A tyrosine on one of the target's helices was the landmark of this site, with loops from both the heavy and light chains of an antibody Fv gathered around it. The target was a transcriptional regulatory protein from Frankiaceae.

Target sequence: MAAHAGFAERTFAGPTVDVDRVAWQVLVDGRPVDLTYLEFEVLDYLVRHPGRVHSREELLREVWRQDPGELGASAPRTVDVMITRLRRKLGLQHRDRIETVRRVGYRYRPAAGDPRRSHRPSTL

Starting Fv: VH: QITLKESGPTLVKPTQTLTLTCTFSGFTLTTTHVFVSWIRQPPGKALEWLALINGNDMKHNNPSLKSRLTVTKDTSKNQVVLTMTNMDPVDTATYYCARLILGIGFLYWGQGTLVTVSS VL: DIQMTQSPSSLSTSVGDRVTITCRASQGIDTSLAWYQQKPGKAPKLLIYEADILLSGVASRFSGSGSGTDFTFTISSLQPEDVATYFCQQNYDFSFTFGQGTKLEIK

Folding the sequences together gives this model.
Amino acid sequence: MAAHAGFAERTFAGPTVDVDRVAWQVLVDGRPVDLTYLEFEVLDYLVRHPGRVHSREELLREVWRQDPGELGASAPRTVDVMITRLRRKLGLQHRDRIETVRRVGYRYRPAAGDPRRSHRPSTL
Amino acid sequence: QITLKESGPTLVKPTQTLTLTCTFSGFTLTTTHVFVSWIRQPPGKALEWLALINGNDMKHNNPSLKSRLTVTKDTSKNQVVLTMTNMDPVDTATYYCARLILGIGFLYWGQGTLVTVSS
Amino acid sequence: DIQMTQSPSSLSTSVGDRVTITCRASQGIDTSLAWYQQKPGKAPKLLIYEADILLSGVASRFSGSGSGTDFTFTISSLQPEDVATYFCQQNYDFSFTFGQGTKLEIK
């Protein structure tokens, strides 16, 4: 068993969701994924706050830029529909990176073993 | 309170260029998430989307008209400007500016301005 | 462009009647559809978005349904103040196509 040799498929550099706001492009495992403008904005927001749980109301305020109270009682379902679309486009290998936190909202989970996880801001 | 208001000429001759200004308040056009759009409606007919612009200067024009349309903004004045070249009597319509909320729709509208194109 | 075909083009009915207006998209748009009300001389007013979500302050007699290509707008019991033209509009892509409208009148 070669400790270094078998890691091309298993390295953190391979299994990634890379959101590039400058290029306005999303790469899943190095391949472009075709997102709508709003899908991109939702995904970018989640990825930029890894591990943080975002309520549906927060996502409406911060991504839709609209007061949830003006949108109606069922407005949180708009977020759920968007998350479902995003999970579908991330594919089976990455859809679980967007986690549902029951009764709270959604969060983005970086890949396990990703060295960038050790650089997460320590804010207490 | 969000408001938008259209201003510009109400009578234009065929072949002339129309310039309309949308002045808005209650928000700024400074981020990628905020869009202002132009929509027109000929008397008794359907609404037709024309163009949009966001705070990051992202622009889209209706493909059927895109060579005739220019949309620009002046962020410091809270204004968006529509320019439409080579006006024709079929372009007679009420012109609206509106704030688009992506994934929802055109939630806030100006009162509209009727532009008549005739000799 | 995504074409939006709305039916009927006009409708005349009585106070208290159920009103149904349909809208069909030329391709799948998921639930990215809005319904507007427009009274003479006024700008359109958004009533329903995402096919079936009522905007705050919109009366509960208004409802929407559908997904994919076929959508329905319903007024459960027509009131005199509902006389208007109603439009569907897709928000799926950056062409923002409107249906041609349904003019609703009371007999």
């Amino acid at each position: 068993m070669a400790a270094h040799a078998g890691f091309a498929e298993r390295t953190f550099a391979g299994p990634t969701v890379d959101v590039d706001r400058v290029a306005w492009q999303v790469l899943v495992d190095g391949r472009p994924v075709d997102l709508t403008y709003l899908e991109f904005e939702v995904l970018d927001y989640l990825v930029r706050h890894p591990g943080r749980v975002h309520s549906r109301e927060e996502l409406l305020r911060e991504v839709w830029r609209q007061d949830p109270g003006e949108l109606g009682a069922s407005a949180p379902r708009t977020v759920d529909v968007m998350i479902t679309r995003l999970r579908r486009k991330l594919g089976l290998q990455h859809r679980d990176r967007i986690e549902t936190v029951r009764r709270v909202g959604y969060r983005y989970r970086p890949a396990a073993g990703d060295p960038r996880r050790s650089h997460r801001p320590s804010t207490l | 309170q969000i408001t938008l208001k259209e201003s510009g000429p109400t009578l234009v001759k065929p072949t002339q260029t129309l310039t309309l200004t949308c002045t808005f308040s209650g928000f700024t056009l400074t981020t990628t998430h905020v869009f202002v759009s132009w929509i027109r409606q000929p008397p008794g007919k359907a609404l037709e989307w024309l163009a949009l612009i966001n705070g990051n200067d992202m622009k889209h024009n209706n493909p059927s008209l895109k060579s005739r349309l220019t949309v620009t903004k002046d962020t410091s004045k809270n204004q968006v400007v529509l320019t439409m070249t080579n006006m024709d009597p079929v372009d007679t319509a009420t012109y609206y500016c509106a704030r688009l909320i992506l994934g929802i729709g055109f939630l806030y509208w100006g009162q509209g301005t009727l532009v008549t194109v005739s000799s | 462009d995504i074409q939006m075909t709305q039916s009927p083009s006009s409708l005349s009915t009585s106070v208290g009647d159920r009103v149904t207006i349909t809208c069909r998209a030329s391709q799948g748009i998921d639930t990215s559809l809005a319904w507007y009300q427009q009274k003479p001389g006024k700008a359109p007013k958004l009533l329903i978005y995402e096919a079936d979500i009522l905007l705050s302050g919109v009366a509960s007699r208004f409802s929407g349904s559908g997904s994919g290509t076929d959508f329905t707008f319903t007024i459960s019991s027509l009131q005199p103040e509902d006389v208007a033209t109603y439009f569907c509009q897709q928000n799926y892509d950056f062409s923002f196509t409107f249906g041609q409208g349904t003019k609703l009148e009371i007999k």

All structures and binding outcomes here were computed by a model, and none was measured. Numbering runs sequentially along each chain. Antibody residues are marked heavy or light, and unmarked residues belong to the target.

At the start, that tyrosine, Y37, was surrounded by heavy F35, heavy M58, heavy L102 and light F94. Heavy CDR1 reached E41 and R65, heavy CDR3 lay along the stretch from W64 to L71, and the light chain faced R77 and R85. Each step was compared with the parent sequence, meaning the best design up to that point.

## Step 1: light Y49W

Light Y49W was predicted to boost binding and entered the parent sequence. The tyrosine at this framework position had only grazed L71, A75 and T78. Tryptophan packed against L71 and A75 and hydrogen bonded to T78, while light T31 gained a hydrogen bond to R85. The larger ring probably suited this patch because it offers a broad nonpolar face together with an NH donor.

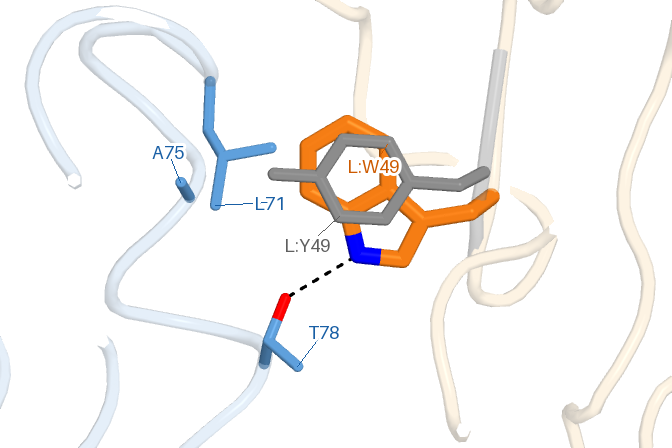
Light Y49W, with the old side chain in gray, the new one in orange, and target L71, A75 and T78 in blue. Each close-up shows one of several predicted models, with close polar atoms joined by dashes; the text counts only contacts that most of the models share.

## Step 2: heavy I104A/Y108F

Together, the CDR3 mutations heavy I104A/Y108F were predicted to diminish binding. Alanine lost the isoleucine's packing against W64 and L71. Phenylalanine rested on Q66 but lacked the hydroxyl for hydrogen bonding to Q66 and E70. Light chain contacts shifted too, and the salt bridge from light D30 to R88 disappeared. Either mutation, or both, could have been responsible.

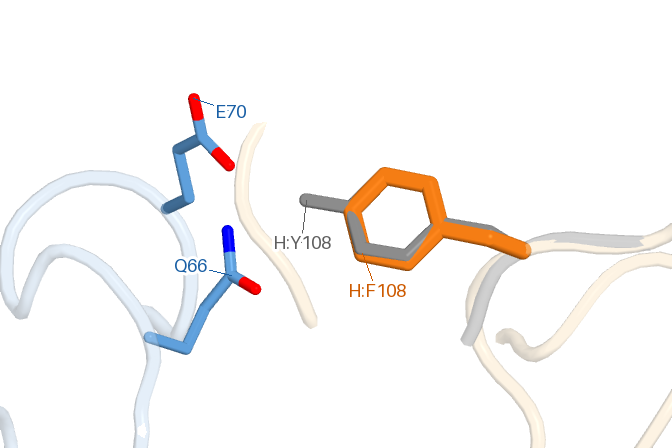
Heavy Y108F beside target Q66 and E70, with the old binder laid onto the new pose.

## Step 3: heavy T31V/T32L

Predicted binding hardly moved with heavy T31V/T32L in CDR1, so the parent sequence stayed. Valine brushed R65 as lightly as threonine had. Leucine kept the backbone hydrogen bond to Y37 and added packing against E41, although a hydrocarbon side chain has little to offer a glutamate's charge.

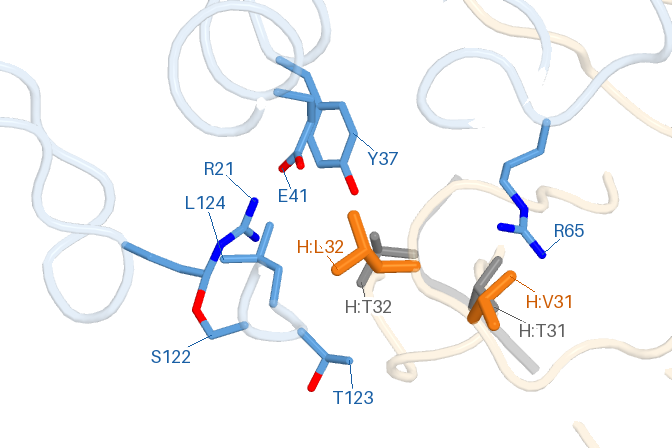
Heavy T31V/T32L with nearby target residues, including R21, Y37, E41 and R65.

## Step 4: heavy I101L/G103D

Heavy I101L/G103D was predicted to diminish binding sharply. In the parent's CDR3, heavy I101 packed against W64 and Q66, and heavy G103 lay just within reach of L38 and W64. The mutant could not be placed reliably on the target, so its contacts are unknown. Forcing a carboxylate next to nonpolar residues is a plausible cause, but the altered branching of leucine may also have mattered.

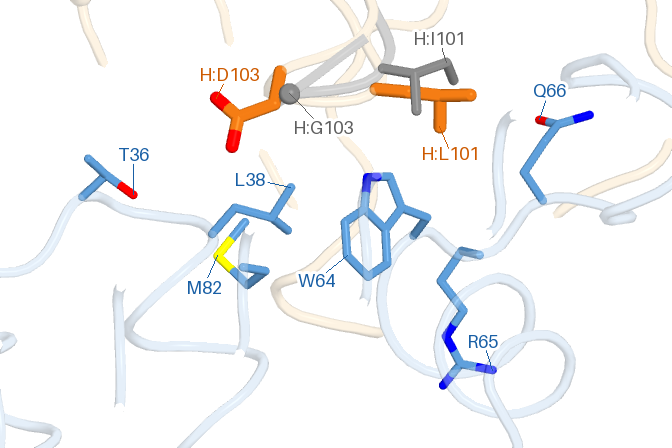
Heavy I101L/G103D with nearby target residues, including L38, W64 and Q66.

## Step 5: heavy N54D

The CDR2 mutation heavy N54D diminished predicted binding. Asparagine had made only glancing contact with Y37, and aspartate made no lasting contact at all. New contacts appeared elsewhere, such as heavy M58 against W24, but Y37 lost its packing with heavy F35 and its hydrogen bond to the heavy T32 backbone. The added charge may have unsettled the arrangement around that tyrosine.

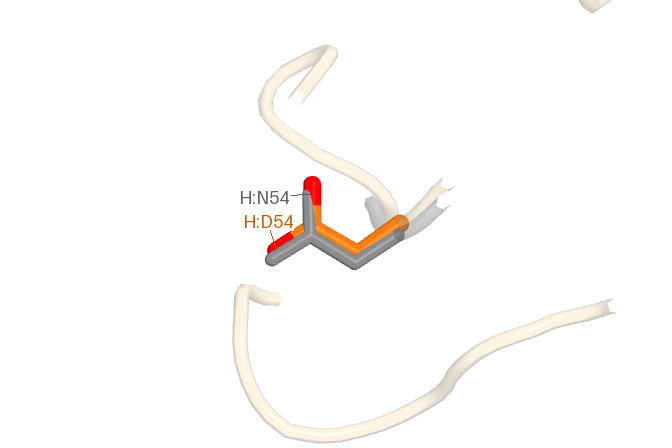
Heavy N54D, with the old binder laid onto the new pose and no target residue near enough to draw.

## Step 6: heavy H33A

Heavy H33A left predicted binding about the same and was not kept. The CDR1 histidine had hydrogen bonded to E41 and packed against E41, V63 and R65, whereas alanine retained only the R65 contact. Histidine apparently contributed little on balance, perhaps because its interactions only just repaid the cost of stripping water from polar groups.

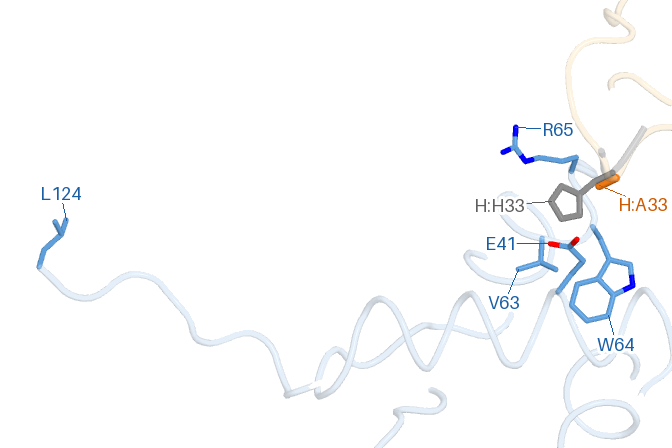
Heavy H33A with nearby target residues, including E41, V63, W64 and R65.

## Step 7: light I53S

Light I53S, in CDR2, was predicted to diminish binding greatly. Isoleucine had lain against S74, R77 and T78, and serine replaced that packing with a hydrogen bond to T78. Farther away, heavy R99 and heavy L102 lost their hydrogen bonds to R65 and W64, respectively, and light D30 lost its salt bridge to R88. Nonpolar bulk on this helix seems to have helped seat the whole Fv.

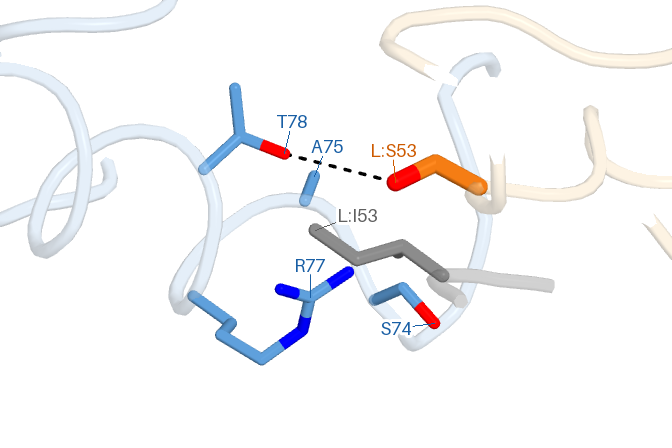
Light I53S beside target S74, A75, R77 and T78.

## Step 8: heavy T31H

A boost in binding was predicted for heavy T31H, which was carried forward. Histidine packed against R65, which threonine had scarcely reached, and heavy H33 gained a hydrogen bond to the V63 backbone. Since valine had also fallen short of R65 in step 3, the longer reach and flat face of the ring probably helped.

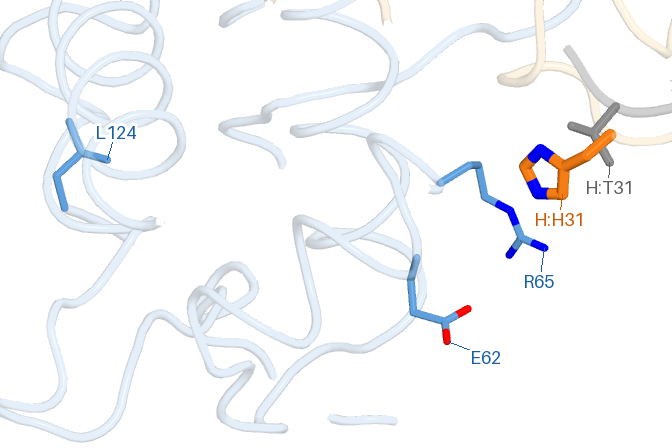
Heavy T31H beside target E62, R65 and L124.

## Step 9: heavy F35Y/L107D

With heavy F35Y/L107D, predicted binding diminished steeply. Heavy F35 in CDR1 had packed against Y37, and heavy L107 in CDR3 against Q66. No trustworthy pose emerged for the mutant, so new contacts cannot explain the result. Both mutations put polar groups where nonpolar side chains had packed, which may have been costly, but their effects were not separated.

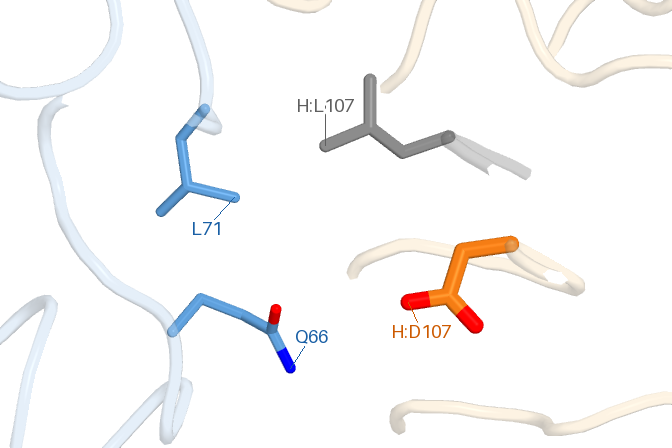
Heavy L107D beside target Q66 and L71.

## Step 10: heavy Y108Q/light S56T

The pairing heavy Y108Q/light S56T was predicted to diminish binding by a wide margin. Glutamine lost the tyrosine's hydrogen bond to Q66 and found no stable partner. In light CDR2, a backbone-to-backbone hydrogen bond with L71 gave way to threonine bonding with the G69 and G72 backbones and packing against E70. As in step 7, heavy R99 and heavy L102 lost their hydrogen bonds to R65 and W64. This suggests a less favorable seating of heavy CDR3, though neither mutation can be singled out.

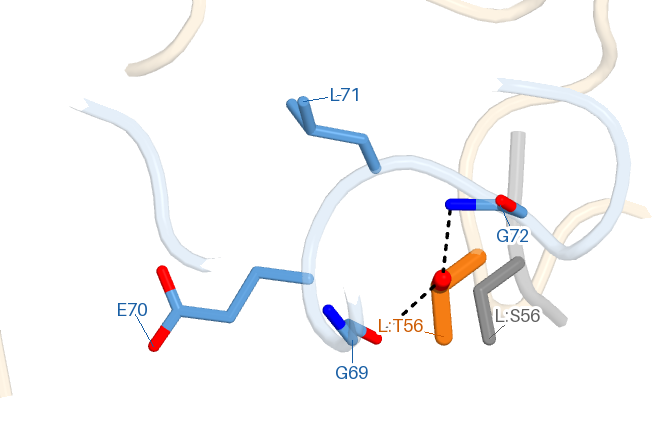
Light S56T beside target G69, E70, L71 and G72.

## Step 11: heavy T32R/H33N

Heavy T32R/H33N was predicted to boost binding, and both mutations joined the parent sequence. Arginine preserved the backbone hydrogen bond to Y37, packed against R21 and E41, and formed a salt bridge with E41, despite coming close to the like charge of R21. Asparagine gave up histidine's packing against V63 and R65, kept the hydrogen bonds to E41 and the V63 backbone, and added one to Y37.

Leucine and alanine at these positions had brought no gain in steps 3 and 6, so polar groups matched to E41 and Y37 are the likely explanation. The credit belongs to the pair, since neither was tried alone.

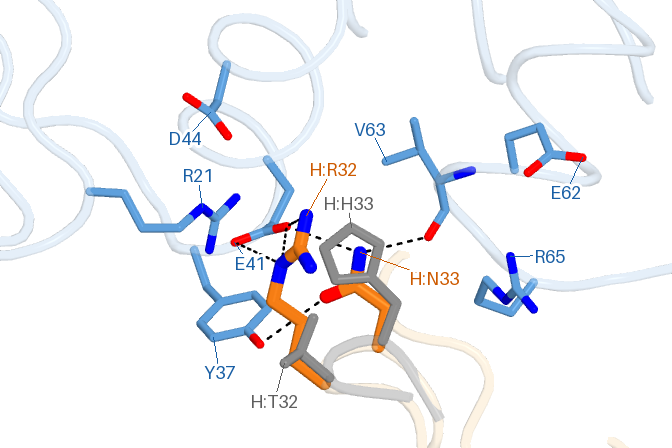
Heavy T32R/H33N with nearby target residues, including R21, Y37, E41 and V63.

## Step 12: heavy Y108H

Heavy Y108H made no appreciable difference to predicted binding, and tyrosine was retained. It had packed against Q66 and hydrogen bonded to Q66 and E70, while histidine only skimmed them. Heavy R99 picked up a hydrogen bond to Q66, which may have compensated. Losing the tyrosine's hydrogen bonds was therefore probably not the whole story in steps 2 and 10.

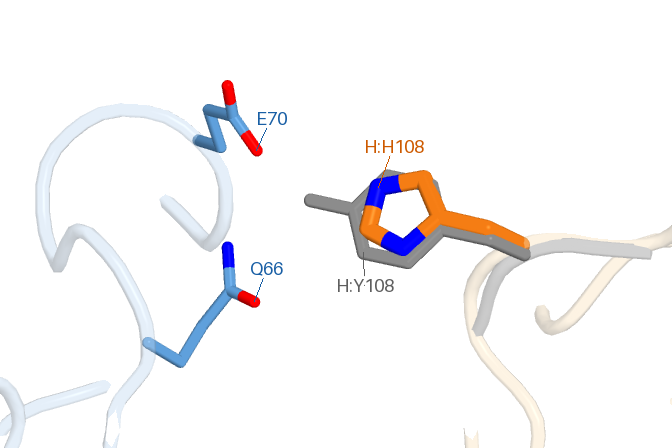
Heavy Y108H beside target Q66 and E70.

## Step 13: heavy H31W/light T31W

Placing tryptophan in each CDR1, as heavy H31W/light T31W, was predicted to diminish binding. Heavy W31 packed against R65, as histidine had. Light W31 traded threonine's hydrogen bond to R85 for packing against V81, a contact that light E50 lost. That exchange is a possible source of the cost, although the mutations were only tested together.

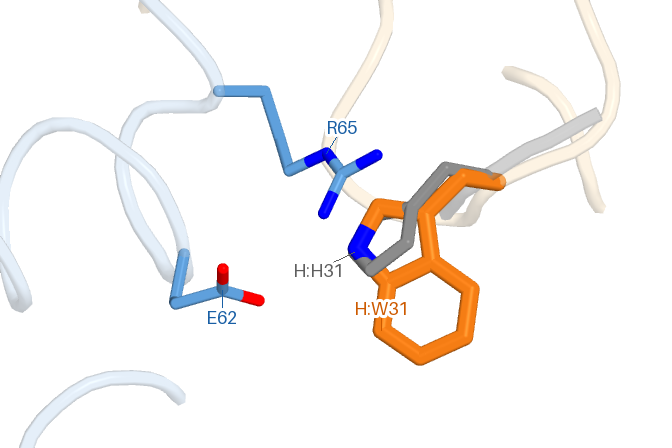
Heavy H31W beside target E62 and R65.

## Step 14: light D52S

Binding was predicted to hold steady with light D52S, which was not adopted. The CDR2 aspartate had formed a salt bridge with R77, and serine hydrogen bonded to the same arginine. A neutral polar partner appeared to be enough there.

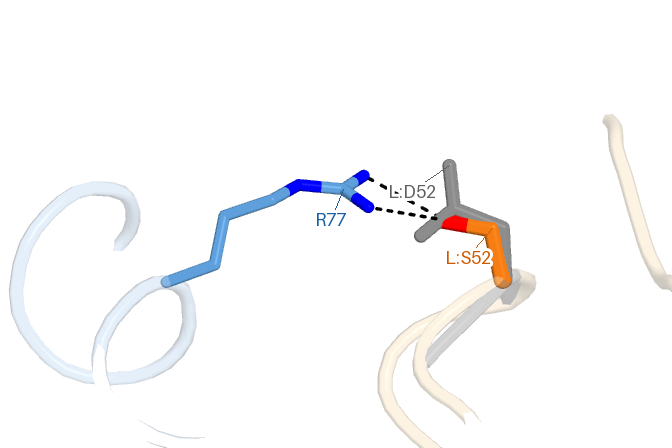
Light D52S beside target R77.

## The final design and what the predictions favor

The best design came from step 11 and carried light Y49W with heavy T31H/T32R/H33N. Together these mutations were predicted to boost binding greatly over the start, and the interface was modelled with confidence.

Final Fv: VH: QITLKESGPTLVKPTQTLTLTCTFSGFTLTHRNVFVSWIRQPPGKALEWLALINGNDMKHNNPSLKSRLTVTKDTSKNQVVLTMTNMDPVDTATYYCARLILGIGFLYWGQGTLVTVSS VL: DIQMTQSPSSLSTSVGDRVTITCRASQGIDTSLAWYQQKPGKAPKLLIWEADILLSGVASRFSGSGSGTDFTFTISSLQPEDVATYFCQQNYDFSFTFGQGTKLEIK

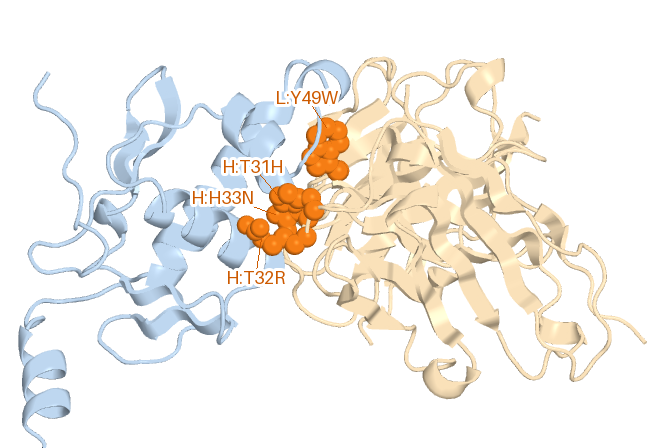
The whole final complex, with the target in pale blue, the binder in pale orange, and side chains that differ from the start as orange spheres.

Around Y37, the predictions favored a nonpolar surround of heavy F35, heavy M58, heavy L102 and light F94. Beside it they favored polar partners for E41 and Y37, supplied jointly by heavy R32 and heavy N33, and a histidine at heavy position 31 against R65. The better designs also kept heavy I101 and heavy I104 on W64, along with the heavy CDR3 hydrogen bonds to W64 and R65.

On the light chain, the preference was for a large aromatic at position 49 and a branched nonpolar side chain at 53, covering the target from L71 to T78. Acidic and polar side chains at light positions 30, 31 and 50 met the basic patch of R85 and R88. Light position 52 tolerated serine, and heavy position 108 tolerated histidine.

The predictions argued most directly against serine at light position 53 and aspartate at heavy position 54. From paired mutations, and so with less certainty, they also discouraged adding aspartate to heavy CDR3, trimming heavy I104, altering heavy F35, heavy I101 or light S56, and putting tryptophan at position 31 of both chains.